The target, a Fic family protein from Gammaproteobacteria, had the sequence: MFPPPNELQSYLLNLKKTFLPCTYIRRENTLEAITIVHVELILIHPFREGNGRLSRLLADVMAVQAGFQPLDYESWTQHLEQYIAAIHAELNLNYEPMKYWVNEALKAN

The starting design, a 67-residue minibinder, had the sequence: RRRIPFRNANGRPSAELLRFLRRQFRRTFRVLARTSPPETFRVFVELLASDPGGDLGAMALRVAREE

The predicted pose of the binder on its target:
């Protein structure tokens, strides 16, 4: 379900104001910020296609802003059903499953 | 492909990292420009461009203008 265009723009600007630039000192804070932004962009679903690519691109940008390498998504590909389930867990405000998968992607650091 | 050089000895993103991200910006923006209202696309460009580091922000703005 898409929010109306005006409300979508406001929501995205609030995400920007709250989480960007991603210059957190501690890895745990970076992990948490990336997790929230990644899942929220997917769930907002602002485009007909490209939402997954966009959400991963922004996660990579956030990682680089915080001093890490871009994320390694191989574990998500190998465990796609569990990654998708982690997106759905956020519908109940549970970010812990997605935080696990973001941590897996960030481990190359 | 997995072990992109992270930063040069002076701490700036390597040329290889910047090339990798530029390619990802191009692929993503091409899809988004085709599938989104212009104002929504602009907000996402601003999300990607608003870092204080400059290099990534400048790259995002340049790629968005090309697409």
């Amino acid at each position: 379900m898409f929010p109306p265009p005006n409300e979508l723009q406001s929501y995205l600007l609030n995400l920007k104001k709250t989480f960007l630039p991603c210059t957190y000192i501690r890895r745990e804070n970076t992990l948490e910020a990336i997790t929230i932004v990644h899942v929220e962009l997917i769930l907002i679903h602002p485009f007909r296609e490209g939402n997954g690519r966009l959400s991963r691109l922004l996660a990579d940008v956030m990682a680089v802003q915080a001093g890490f390498q871009p994320l390694d998504y191989e574990s998500w590909t190998q465990h796609l059903e569990q990654y998708i389930a982690a997106i759905h867990a956020e519908l109940n405000l549970n970010y812990e499953p997605m935080k696990y998968w973001v941590n897996e992607a960030l481990k190359a650091n | 492909r997995r072990r992109i050089p992270f930063r040069n000895a002076n701490g700036r993103p390597s040329a290889e990292l910047l090339r990798f991200l530029r390619r990802q910006f191009r692929r993503t923006f091409r899809v988004l420009a085709r599938t989104s209202p212009p104002e929504t696309f602009r907000v996402f460009v601003e999300l990607l461009a608003s870092d204080p580091g400059g290099d990534l922000g400048a790259m995002a703005l340049r790629v968005a203008r090309e697409e």

The site centred on a helical stretch of the target bearing the nonpolar residues L54, L57, L58, V61 and V64. It was flanked by a loop containing F47 and E49, a helical segment from L8 to K16, and a loop running from G67 to D72. The binder met this surface mainly with its N-terminal loop and the first two of its three helices. Each trial was compared with the parent, meaning the best design up to that point. However plausible, the structures and binding effects described here were computed, not measured.

The first trial, F6→L in the binder's N-terminal loop, greatly improved predicted binding. The phenylalanine had rested against target Q69, whereas the leucine lay along G67 and F68 as well, suggesting that a smaller, branched side chain fitted this loop more closely. Nearby, binder R3 gained contact with target Q69, while binder R7 lost its hydrogen bond to the backbone of target V64. The change was carried forward.

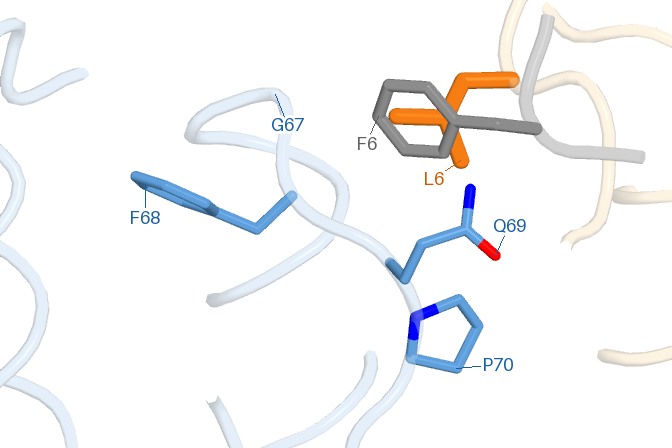
Binder F6→L beside target G67, F68, Q69 and P70, with the old side chain in gray, the new one in orange and target residues in blue. Each close-up shows one of several predicted models, with close polar atoms joined by dashes; the text counts only contacts that most of the models share.

With F25→W, in the binder's first helix, the modelled interaction became weaker. Both rings lay against target L57 and V61, so the bulkier indole reached no new partner. It may have fitted this aliphatic patch less comfortably, and F25 was retained.

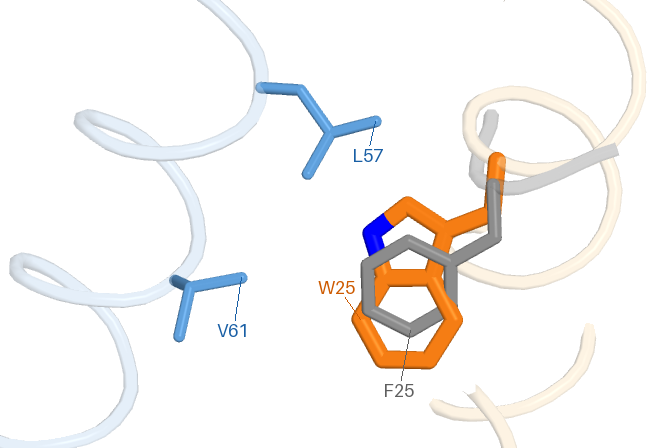
Binder F25→W with target L57 and V61.

The change L17→A, earlier in the same helix, made the design much less likely to bind, by the model. Leucine had covered target V64, which alanine only grazed, and binder V43, F44 and L48 also lost contacts with target leucines. Shortening the side chain probably removed nonpolar packing that helped to seat the binder as a whole. The parent was kept.

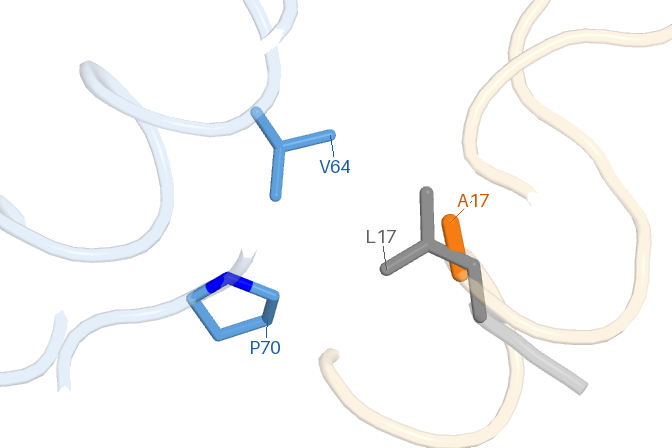
Binder L17→A with target V64 and P70.

For F20→R, also in the first helix, the predicted effect was negative. Arginine still reached target P70, but aromatic rings tend to stack well against proline, and a flexible, charged chain was presumably a poor substitute. A new hydrogen bond between binder S50 and target Q65 evidently did not compensate, and F20 stayed.

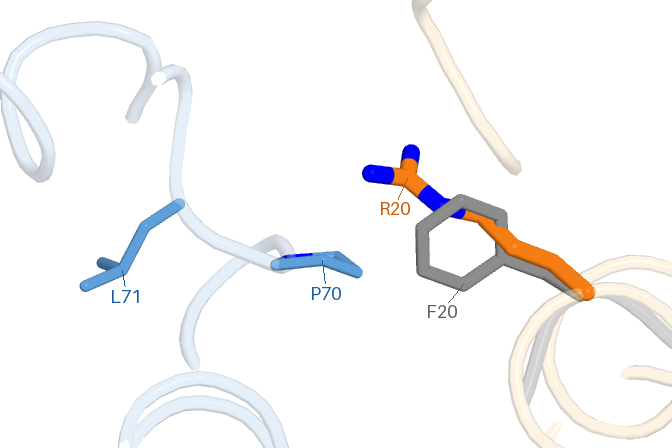
Binder F20→R near target P70 and L71.

Predicted binding was reduced by I4→Y in the binder's N-terminal loop. The backbone hydrogen bond to target Q69 survived, and the tyrosine added contact with target P70, while binder F44 parted from target L58. These contacts did not clearly explain the result. The change was dropped.

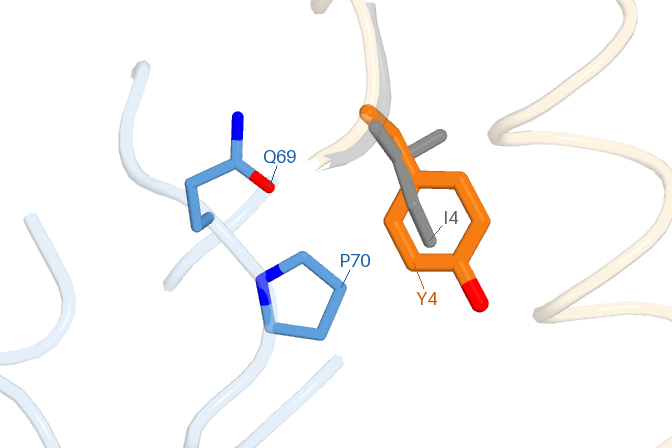
Binder I4→Y with target Q69 and P70.

At the neighbouring binder position, R3→Y left predicted binding essentially unchanged. Arginine had leaned on target Q69 and formed a hydrogen bond to the backbone of target A108; tyrosine preserved only the Q69 contact. The hydrogen bond may have been worth little, as is common where water competes for the same groups. The parent kept R3.

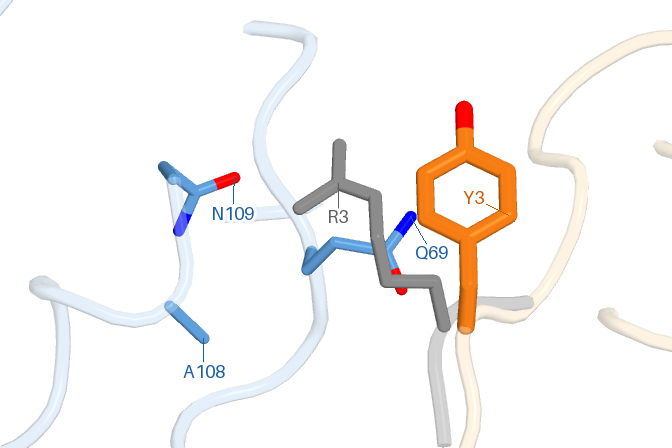
Binder R3→Y near target Q69, A108 and N109.

In the binder's second helix, T40→V had a roughly neutral predicted effect. Threonine had touched target L8, P46 and F47, and valine stayed against L8 and F47. The two side chains have almost the same shape, so exchanging a hydroxyl for a methyl group apparently offered little by itself. Valine was not adopted.

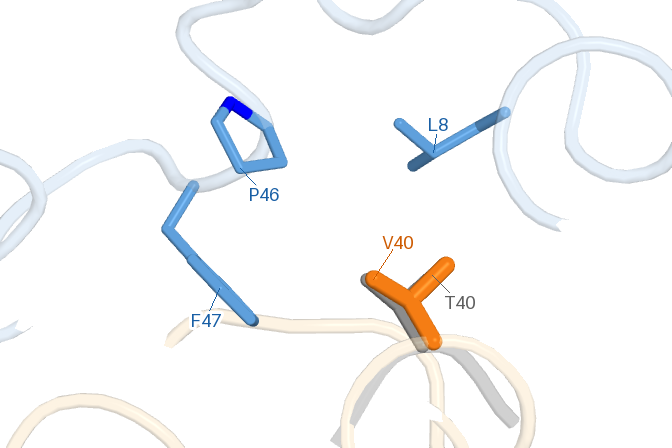
Binder T40→V with target L8, P46 and F47.

The modelled interaction became far weaker with L56→R, in the binder's third helix. Leucine had made only glancing contact with target V64, and arginine had no consistent partner on the target, so direct contacts did not account for so large an effect. One possibility was that L56 helped to hold the binder's helices together, a role poorly suited to a charged residue. Leucine was retained.

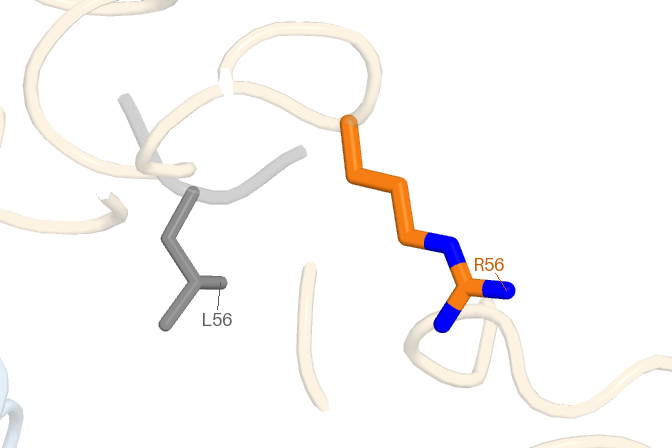
Binder L56→R, with the old binder overlaid on the new pose and no target residue near enough to be drawn.

Back in the first helix, L17→M reduced predicted binding. Methionine maintained the contact with target V64 and extended to P70, while binder F44 shifted from target L58 towards L12 and P46. Taken with the alanine result, this suggested that position 17 needed nonpolar bulk, and that branched leucine supplied it better than a more flexible chain. The parent stood.

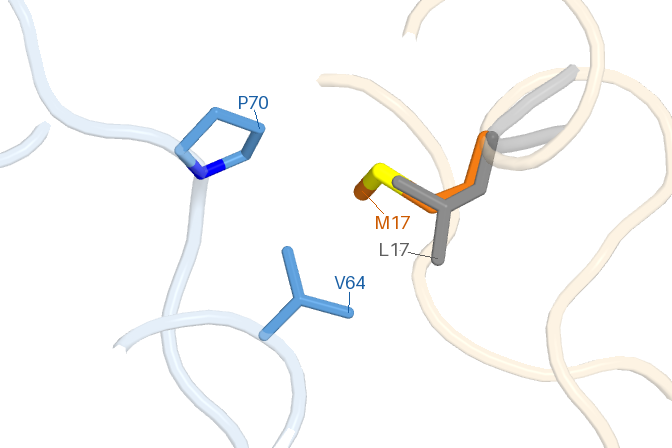
Binder L17→M with target V64 and P70.

One helical turn along, L21→F made the design more likely to bind, by the model. Leucine had made no sustained contact with the target, but phenylalanine reached target L57, D60, V61 and V64. The ring seemed to fill a gap over the central helix of the site, covering largely nonpolar surface. This variant became the parent.

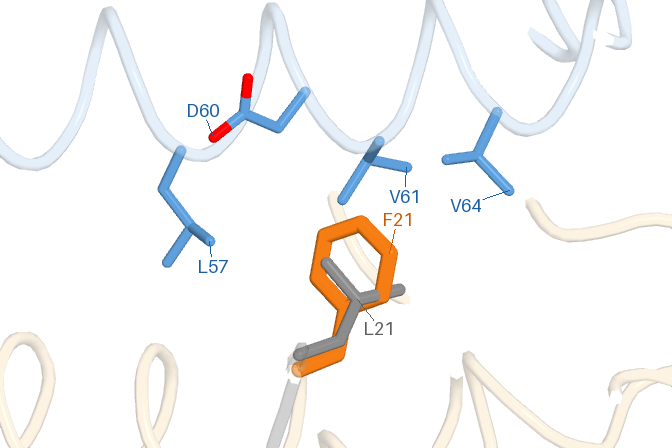
Binder L21→F with target L57, D60, V61 and V64.

At the binder's N terminus, R1→V had a negative predicted effect. Arginine had lain against target D72, whereas valine found no regular partner. A long, positively charged side chain probably suited the acidic surroundings better than a short, nonpolar one, and R1 was kept.

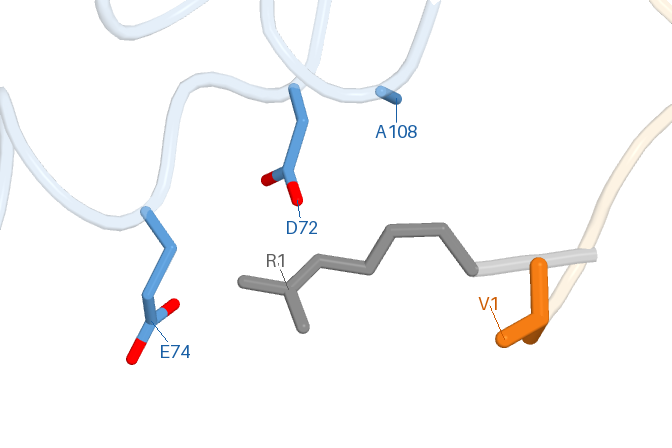
Binder R1→V near target D72, E74 and A108.

After T28→V, in the first helix, the modelled interaction was about as strong as before. Either residue sat against target R53, L54 and L57, which implied that the compact, branched shape they share was sufficient and the hydroxyl dispensable. Threonine remained in the parent.

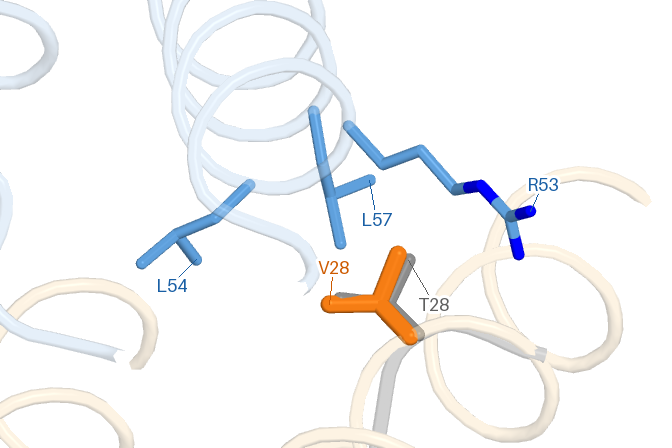
Binder T28→V with target R53, L54 and L57.

The change T40→M, in the second helix, improved predicted binding. Methionine kept the contacts with target L8 and F47 and exchanged P46 for Q9. Since valine had made no appreciable difference here, the benefit was more plausibly due to length and flexibility than to removal of the hydroxyl alone. M40 was carried forward.

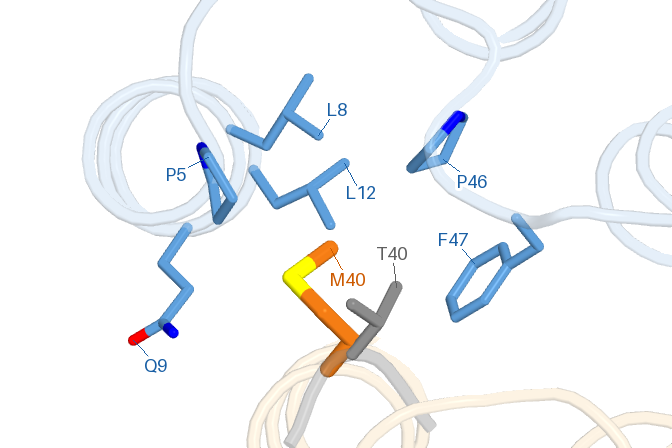
Binder T40→M among target P5, L8, Q9, L12, P46 and F47.

With F44→A, a turn further along that helix, the modelled interaction grew stronger. Phenylalanine had contacted target F47, L54 and L58, and alanine touched only F47, but binder L48 now reached target L54 and binder T28 met target R53. The large ring may have crowded the interface, so that its removal let neighbouring residues settle against the target. The alanine variant became the parent.

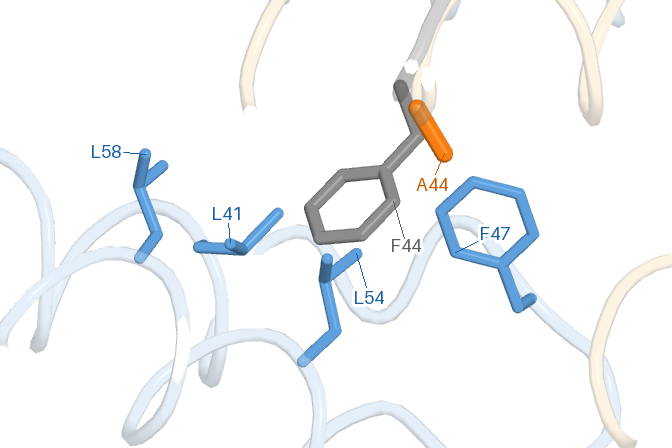
Binder F44→A near target L41, F47, L54 and L58.

The design was less likely to bind, by the model, after L47→G in the second helix. Leucine had nestled against target L12, K16 and L58, whereas glycine merely brushed K16, L20 and L58. Deleting the side chain probably left a gap between the target's helical segments, and glycine may also have loosened the binder's helix. L47 was retained.

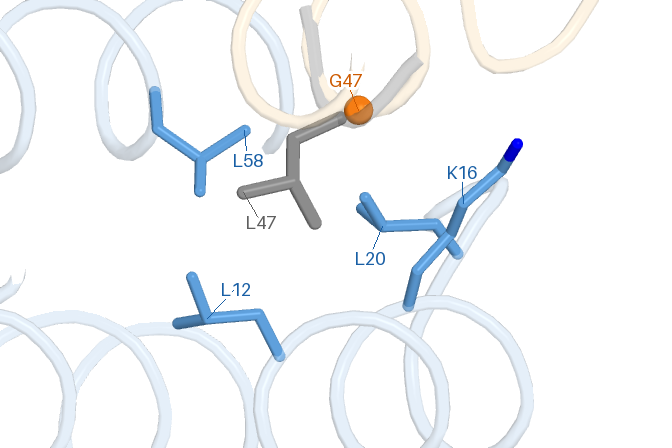
Binder L47→G with target L12, K16, L20 and L58.

The adjacent change, L48→I, made no appreciable difference to predicted binding. Isoleucine preserved the contacts with target L54, L57 and L58 and added V61. This nonpolar patch appeared to accept either isomer, and the parent was left as it was.

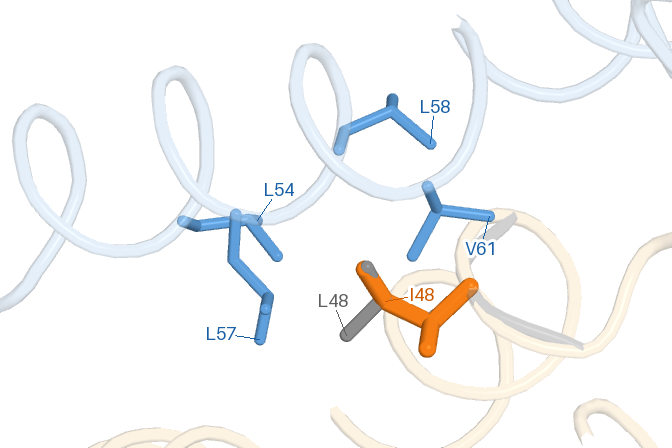
Binder L48→I with target L54, L57, L58 and V61.

One trial combined M59→L, in the binder's third helix, with E67→Q at its C terminus, and the predicted effect was positive. Neither position engaged the target consistently, before or after, so the contacts offered no explanation. Altered packing within the binder or the removal of a negative charge could have contributed, but the effects of the changes could not be separated. Both were kept.

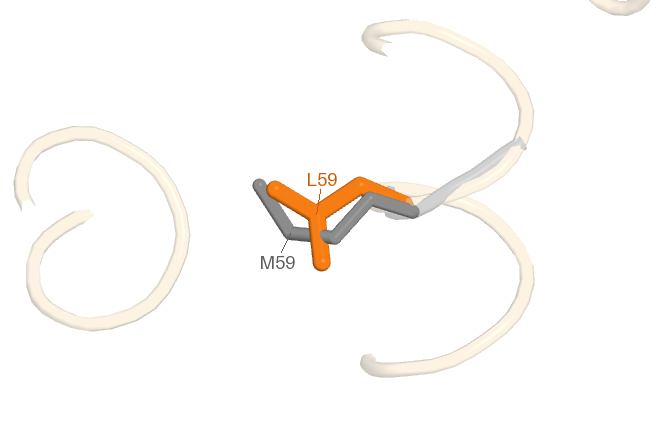
Binder M59→L, with no target residue close enough to be shown.

The best design overall carried F6→L, L21→F, T40→M, F44→A, M59→L and E67→Q. By the model, it was far more likely to bind than the starting design, and its interface was predicted with confidence.

Its sequence was: RRRIPLRNANGRPSAELLRFFRRQFRRTFRVLARTSPPEMFRVAVELLASDPGGDLGALALRVAREQ

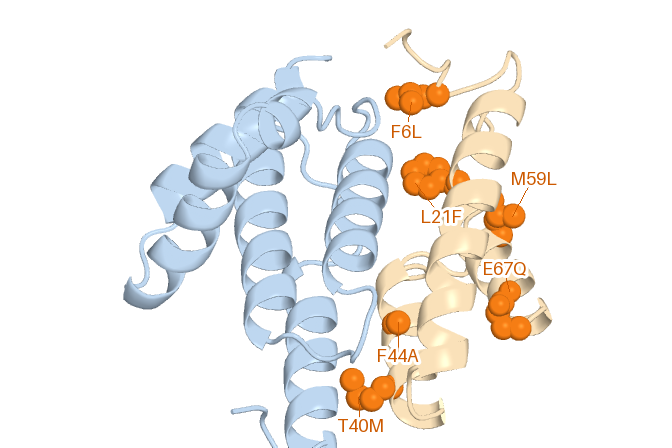
The whole final complex, with the target in pale blue, the binder in pale orange and side chains that differ from the start as orange spheres.

Taken together, the predictions favored a binder that covered the target's central helix with well-fitted nonpolar side chains. In the binder's first helix, this meant leucine at 17 against target V64, phenylalanine at 21 and 25 over target L57 and V61, and phenylalanine at 20 against target P70, with either threonine or valine at 28. In the second helix, they favored a long methionine at 40 between target L8, Q9 and F47, a small alanine at 44, leucine at 47 against target K16 and L58, and leucine or isoleucine at 48. Along the target's G67 to D72 loop, the preferred binder residues were leucine at 6, isoleucine at 4 with its backbone bonded to target Q69, and arginine at 1 beside target D72. Away from the interface, binder L59 and Q67 were favored as a pair.

The predictions weighed most heavily against alanine at binder position 17, arginine at 56 and phenylalanine at 6. They also disfavored valine at 1, methionine at 17, arginine at 20, glycine at 47, and the larger residues tested at 4, 25 and 44. Added bulk was favored where it appeared to span a gap, as at 21 and 40, but touching more of the target was not in itself enough to improve predicted binding.